The surface this nanobody covers is a largely helical face of an acyl carrier protein from Bacteroidota, where leucine and alanine side chains lie among charged ones. All structures and binding outcomes here are computed, not measured.

The target sequence is: MDKSQKLDEVMALALSVPLEEINDDLAYQSIPEWDSMSHMVLMTELETAFGISIETDDMLEMNTMPKVREILQKYGVMQTN

The starting nanobody is: EVQLQESGGGLVQAGGSLRLSCAASGSISSLYLAGWYRQAPGKQREVVAVINSRGNTVYVDSVKGRFTISRDNAKNTVYLQMNSLKPEDTAVYYCNVDSIGPGGESEWGKGTLVTVSS

Residues are numbered sequentially along each chain, not by an antibody scheme. At the start, the binder's Tyr32 in CDR1 and Arg54 in CDR2 both engage target Glu45, while Asp98 in CDR3 forms a salt bridge with target Lys6. Binder Val50 and Val58 lie against target Leu13, and framework Tyr37 hydrogen-bonds to target Glu9. Every change is made in the binder, and each design is built on and compared with the best so far, called the reference.

The first design changes Val58 to Leu in CDR2 and Ile100 to Gly in CDR3. Val58 rests on target Ala12, Leu13 and Leu19, and Ile100 on target Thr48. Looking at this pair, the predicted binding verdict is strongly favorable. Leu58 keeps only the Leu13 contact, Gly100 just grazes the target, and binder Val50 leaves Leu13. However, binder Gly101 gains a backbone-to-backbone hydrogen bond with Thr48, and binder Trp108 reaches target Met1. Glycine may let the loop settle closer, though neither change is tested alone. This design becomes the reference.

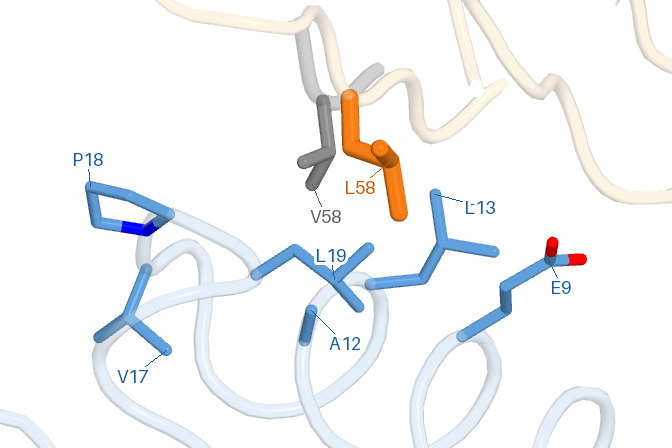
Val58 to Leu, with the old side chain in gray, the new one in orange, and target residues including Ala12, Leu13 and Leu19 in blue. Here and below, any dashes link polar atoms that lie close in one sampled model; the text goes by what most predictions agree on, which may be fewer bonds.

The next design changes Arg54 to Asp and Gly100 to Asp. Arg54 forms a salt bridge with target Glu45, and Gly100 brushes target Lys6, Thr48 and Ala49. The computed effect is highly unfavorable for binding. Asp54 puts a negative charge beside Glu45, Asp100 finds no stable partner, and the hydrogen bonds from binder Gly101 to Thr48 and binder Ser106 to target Met1 disappear. Charge repulsion and a disturbed CDR3 could both contribute.

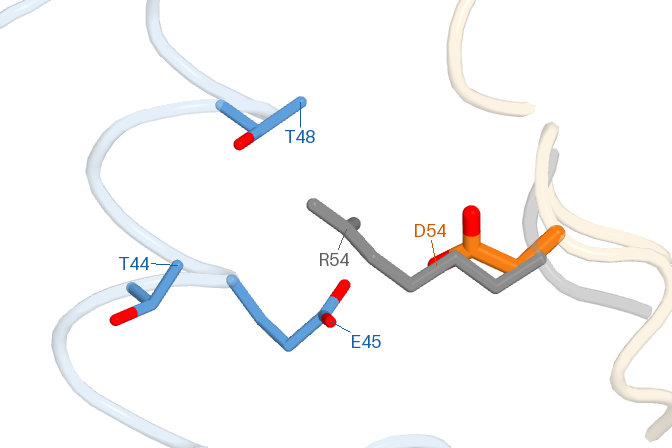
Arg54 to Asp, beside target Thr44, Glu45 and Thr48.

Leu33 to Ile in CDR1 comes together with Pro102 to Glu in CDR3. Leu33 lightly touches target Lys6, Glu9, Val10 and Leu13, while Pro102 lies against target Gly51. It seems from the prediction that this variant binds less strongly than the reference. Ile33 no longer reaches Lys6, and Glu102 only skims target Phe50 and Gly51. Either position could be responsible for the looser fit.

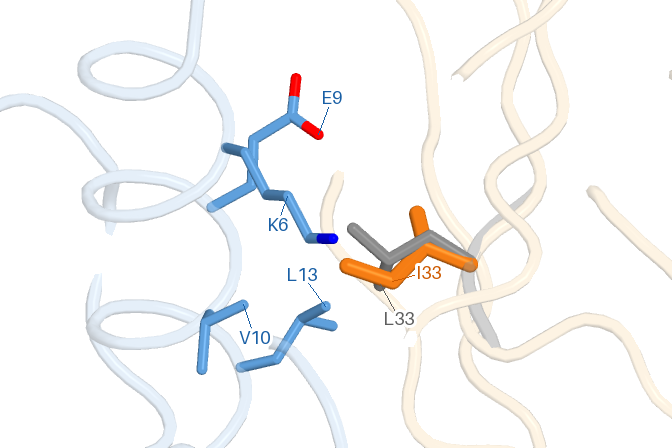
Leu33 to Ile, with target Lys6, Glu9, Val10 and Leu13.

Pro102 to His alone replaces the ring that sits on target Gly51. For this variant, the interface is expected to bind about the same. His102 takes over the Gly51 contact, and binder Leu58 picks up target Ala12. Proline's rigidity appears dispensable here, but without a gain the reference stays as it is.

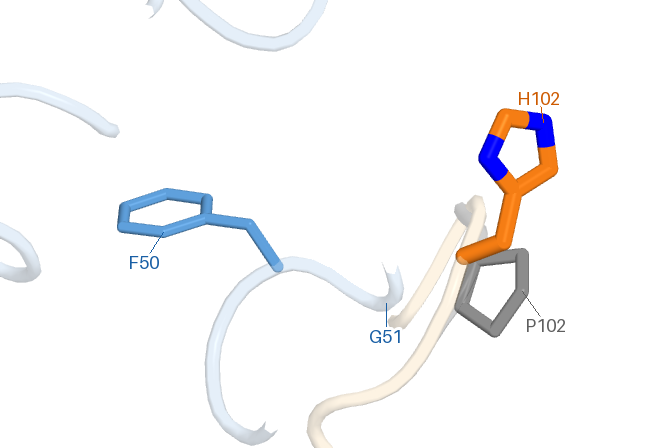
Pro102 to His, next to target Phe50 and Gly51.

Another design combines Leu58 to Pro with Gly100 to Arg. Leu58 leans on target Leu13, and Gly100 lies just within reach of target Lys6, Thr48 and Ala49. In this variant, modelled recognition of the target is far poorer. The binder cannot be placed reliably, so there are no new contacts to interpret. Proline may distort its strand, and arginine may crowd the loop near a positively charged lysine.

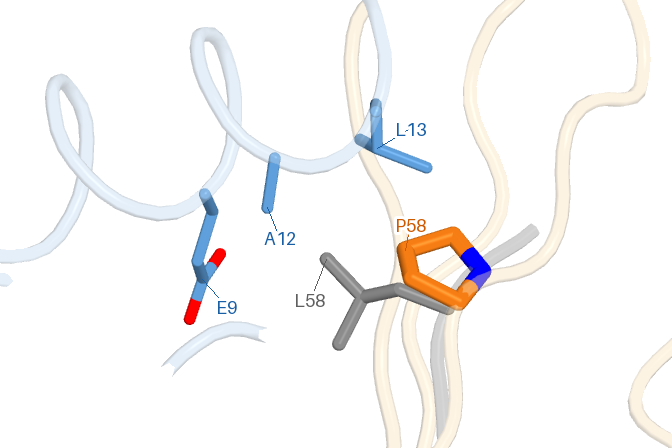
Leu58 to Pro, laid onto the reference pose beside target Glu9, Ala12 and Leu13.

Leu33 to Phe enlarges the side chain that grazes target Lys6, Glu9, Val10 and Leu13. The predicted verdict is a severely impaired binder. Phe33 packs against Glu9 and Leu13, so the contacts alone do not explain the loss. The ring may be the wrong shape for this space, a reminder that more contact need not mean a better fit.

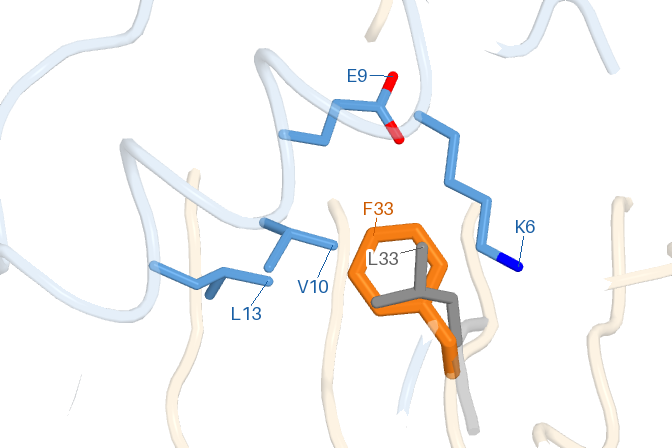
Leu33 to Phe, among target Lys6, Glu9, Val10 and Leu13.

Pro102 to Glu now appears by itself, at the position that rests on target Gly51. Looking at this change, the computed binding verdict is neutral. Glu102 maintains the Gly51 contact, and the reference keeps its proline. The comparison is still useful: since glutamate alone is tolerated, Leu33 to Ile is the likelier cause of the loss when the two are combined.

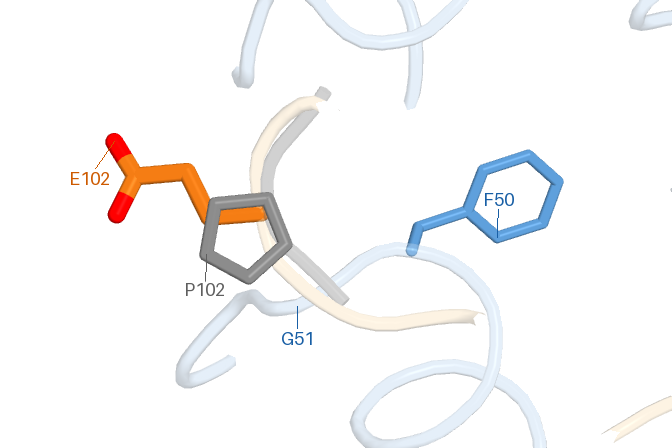
Pro102 to Glu, with target Phe50 and Gly51.

Asn96 to Phe and Ser106 to Phe alter two CDR3 residues that touch target Met1, with Ser106 also hydrogen-bonding to its backbone. The predicted effect on binding is very unfavorable. No dependable arrangement of the complex emerges. Two aromatic rings may be too bulky where small polar groups meet the start of the target chain, and phenylalanine has no hydroxyl to offer.

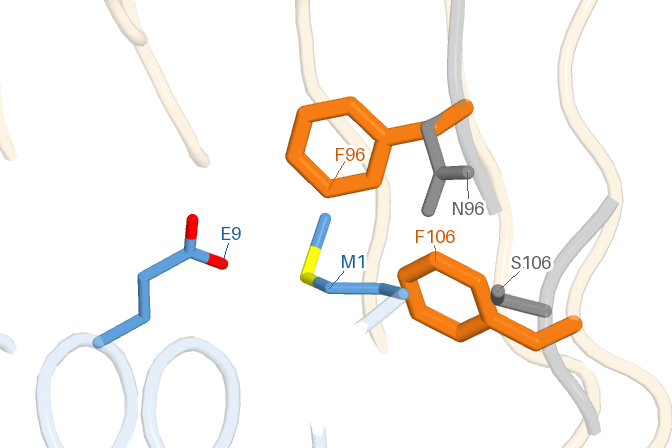
Ser106 to Phe and Asn96 to Phe, laid onto the reference pose near target Met1 and Glu9.

Leu33 to Val shortens the side chain that brushes target Lys6, Glu9, Val10 and Leu13. It seems that this variant, as modelled, binds far less strongly than the reference. The nanobody adopts a different pose, with Val33 against target Met37. Smaller, larger and differently branched replacements all fare worse, which suggests that leucine's shape helps seat the binder despite its faint contacts.

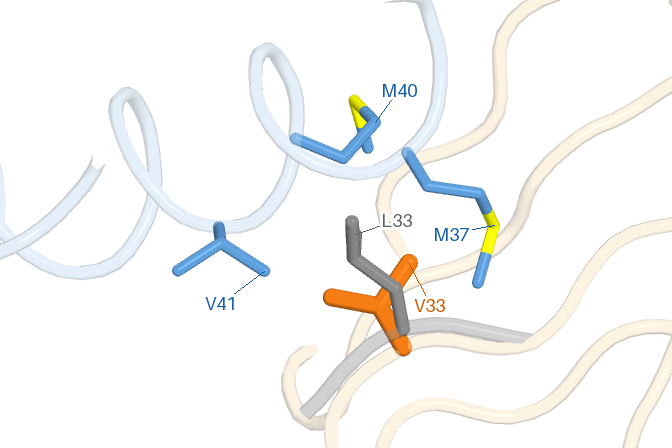
Leu33 to Val, with the reference binder laid onto the new pose near target Met37, Met40 and Val41.

Asn56 to Val in CDR2 is paired with Gly100 to Asn. Asn56 scarcely reaches target Leu13, and Gly100 skims target Lys6, Thr48 and Ala49. For this variant, the interface is predicted to bind much worse. Val56 packs against Leu13 and Asn100 hydrogen-bonds to the Thr48 backbone, but binder Gly101 and Gly104 lose their backbone hydrogen bonds to target Thr48 and Lys3, respectively. A side chain at position 100 may displace the loop, though a cost from valine cannot be excluded.

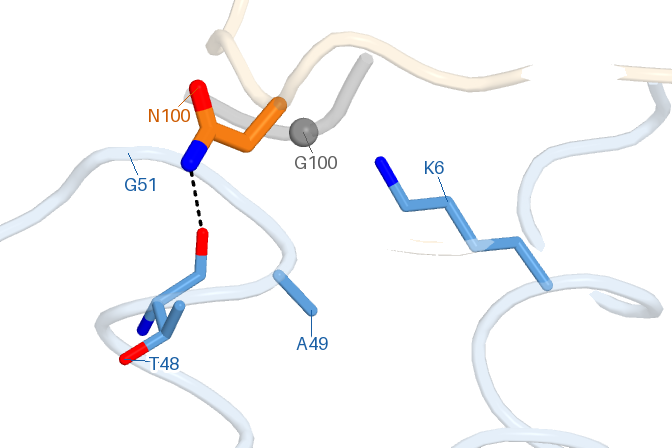
Gly100 to Asn, near target Lys6, Thr48, Ala49 and Gly51.

Now consider Tyr32 to Glu with Gly104 to Ala. Tyr32 hydrogen-bonds to target Glu45 and covers target Thr48 and Ala49, while the Gly104 backbone in CDR3 bonds to target Lys3. In this variant, computed recognition is much poorer. Ala104 preserves its bond, but Glu32 hardly touches Thr48, and binder Gly101 loses its bond to that residue. The likelier problem is the exchange of an aromatic ring for a negative charge near Glu45.

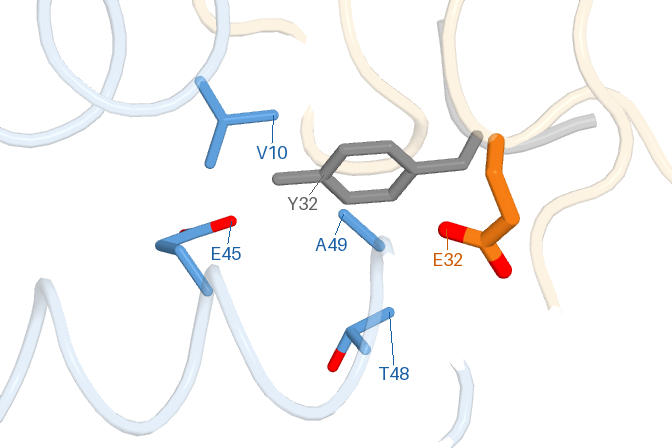
Tyr32 to Glu, with target Val10, Glu45, Thr48 and Ala49.

Tyr32 to Ser and Asn96 to Asp come next. The tyrosine engages target Glu45, Thr48 and Ala49, and the asparagine lies against target Met1. The modelled verdict is a greatly impaired binder. Ser32 only brushes Thr48 and Ala49, while Asp96 stays on Met1. Binder Glu105 gains a salt bridge with target Lys3, but binder Gly101, Gly104 and Ser106 all lose hydrogen bonds. Serine's hydroxyl probably cannot reach Glu45, and the added charge may also unsettle CDR3.

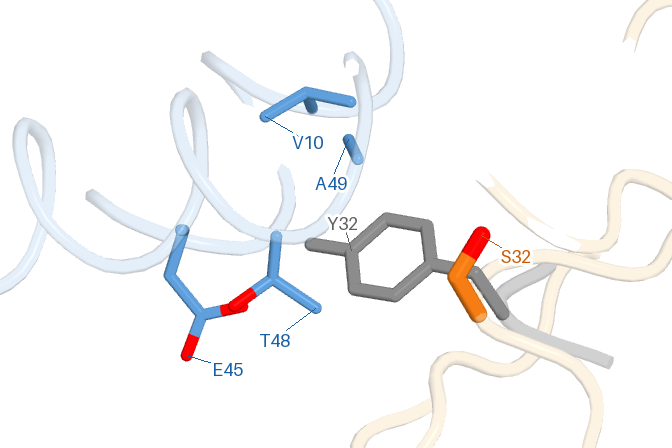
Tyr32 to Ser, facing target Glu45, Thr48 and Ala49.

Tyr32 to Met puts a flexible hydrophobic chain in place of the ring that meets target Glu45, Thr48 and Ala49. Looking at this single change, the predicted binding verdict is unfavorable. Met32 retains Thr48 but gives up both the Glu45 hydrogen bond and the Ala49 contact. Hydrophobic bulk apparently supplies only part of what tyrosine provides.

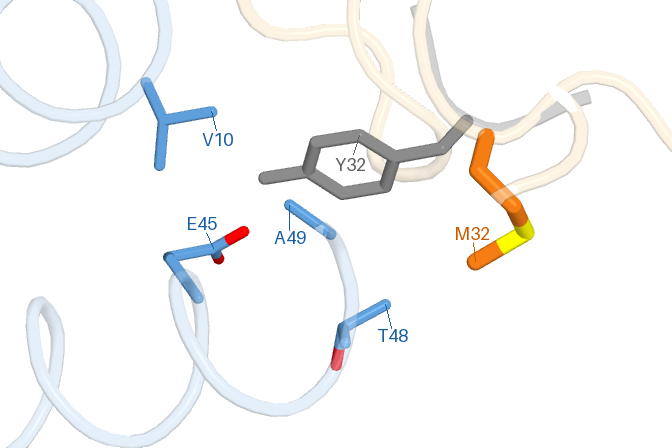
Tyr32 to Met, beside target Glu45, Thr48 and Ala49.

Tyr32 to Leu and Leu33 to Ile change neighbors in CDR1. Tyr32 contacts target Glu45, Thr48 and Ala49, and Leu33 grazes target Lys6, Glu9, Val10 and Leu13. The expected effect is unfavorable for binding. Leu32 makes only faint contact with Thr48, as does Ile33 with Val10 and Ala49, and binder Gly101 loses its bond to Thr48. Given the earlier designs at these positions, both changes plausibly contribute.

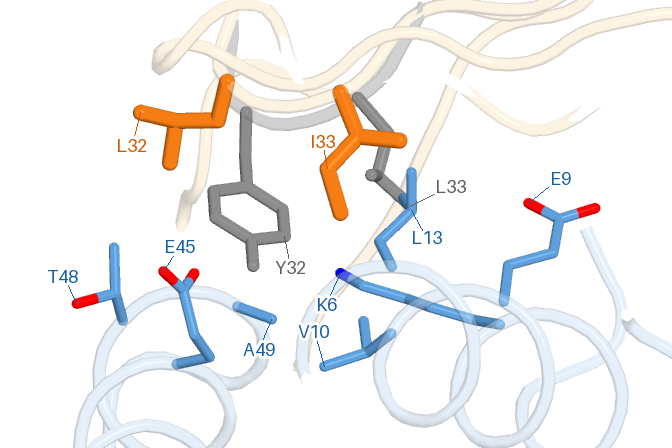
Tyr32 to Leu and Leu33 to Ile, with target residues including Val10, Glu45, Thr48 and Ala49.

Asn56 to Phe places an aromatic ring where asparagine just reaches target Leu13. It seems from the prediction that this variant binds more strongly than the reference. Phe56 packs against target Leu13, Val41 and Glu45. Nearby, binder Asn52 gains a hydrogen bond to Glu45, and binder Arg54 gains one to target Thr48. The ring probably covers a hydrophobic patch that asparagine and valine are too short to span, steadying CDR2. This design becomes the reference.

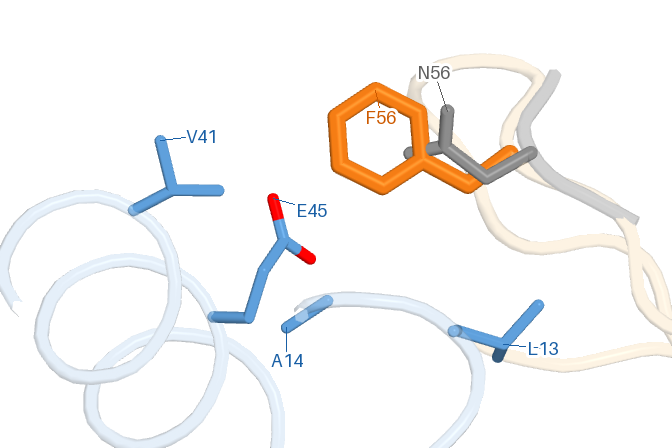
Asn56 to Phe, with target Leu13, Ala14, Val41 and Glu45.

Leu58 to Ala is then combined with Pro102 to His. In the current reference, Leu58 touches target Ala12 and Leu13, and Pro102 touches target Gly51. For this variant, the interface is predicted to bind better. Ala58 keeps both contacts, binder Val50 and Asn52 close onto Leu13, and binder Tyr59 forms a backbone-to-backbone hydrogen bond with target Leu19. His102 keeps Gly51, reaches target Val77 and bonds through its backbone to that of target Phe50. Histidine alone is neutral in the earlier reference, so the smaller alanine may permit a closer approach that histidine then exploits, but their shares are not separated. Both changes enter the reference.

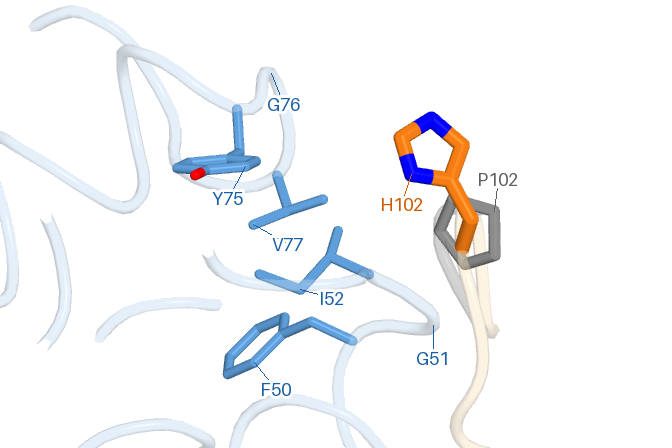
Pro102 to His, among target residues including Phe50, Gly51 and Val77.

Arg54 to Thr is tried with Gly100 to Trp. Arg54 now packs against target Glu45, forms a salt bridge with it and hydrogen-bonds to target Thr48, while Gly100 skims target Lys6, Thr48 and Ala49. In this variant, predicted recognition is far poorer. The pose is too uncertain for its contacts to be read. Threonine cannot supply the salt bridge, and tryptophan probably obstructs the loop's close approach.

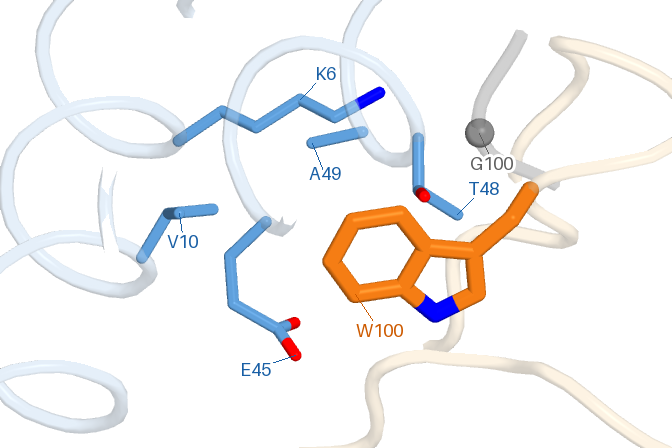
Gly100 to Trp, with target residues including Lys6, Thr48 and Ala49.

Asp98 to Ser and His102 to Tyr both fall in CDR3. Asp98 lies against target Lys6 in a salt bridge, and His102 engages target Phe50, Gly51 and Val77. The computed verdict is a badly impaired binder. No reliable pose is available to explain it. Losing the charge pair is a plausible cause, since position 102 tolerates several side chains, but tyrosine may also fit poorly there.

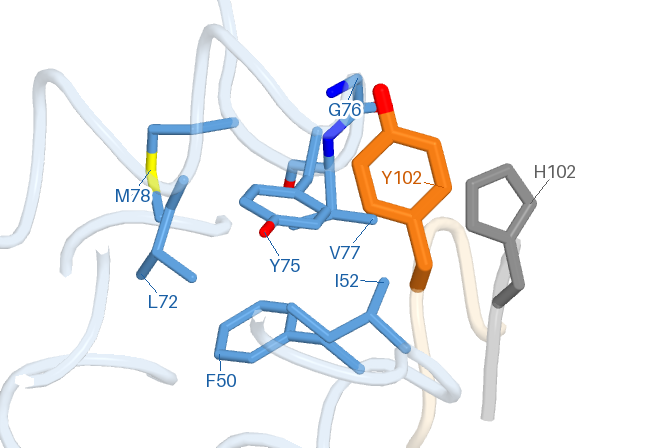
His102 to Tyr, laid onto the reference pose near target Phe50, Tyr75 and Val77.

The best design overall carries Asn56 to Phe, Val58 to Ala, Ile100 to Gly and Pro102 to His. Its interface is modelled with confidence, and it is predicted to bind far better than the starting nanobody.

Its sequence is: EVQLQESGGGLVQAGGSLRLSCAASGSISSLYLAGWYRQAPGKQREVVAVINSRGFTAYVDSVKGRFTISRDNAKNTVYLQMNSLKPEDTAVYYCNVDSGGHGGESEWGKGTLVTVSS

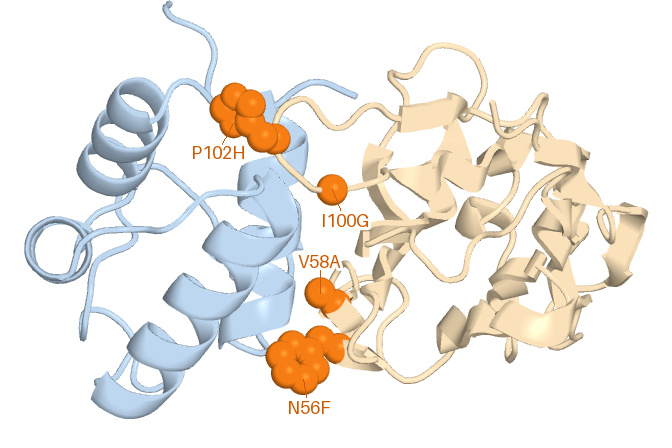
The whole final complex, with the target in pale blue, the binder in pale orange and the side chains that differ from the start as orange spheres.

Against this target, the predictions favor a binder that surrounds target Glu45 with complementary partners: tyrosine at binder position 32, asparagine at 52 and arginine at 54. They also favor keeping binder Asp98 opposite target Lys6, and small polar residues at binder positions 96 and 106 beside target Met1, although that evidence comes from paired changes. Binder Tyr37 holds target Glu9 in both the starting and best designs, but like Asn52 it is never varied.

Around target Leu13, the preferred hydrophobic size depends on the binder position: leucine at 33, a large aromatic ring at 56 and a small alanine at 58. In CDR3, the predictions favor glycine at 100, which appears to let the loop's backbone bond to the backbone of target Thr48, Ala49 and Phe50. Position 102 is more permissive, with histidine in the best design. The designs predicted to bind worse suggest what to avoid: acidic residues facing target Glu45, replacements for binder Tyr32 or Leu33, a side chain at position 100, proline at 58 and bulky rings at 96 and 106.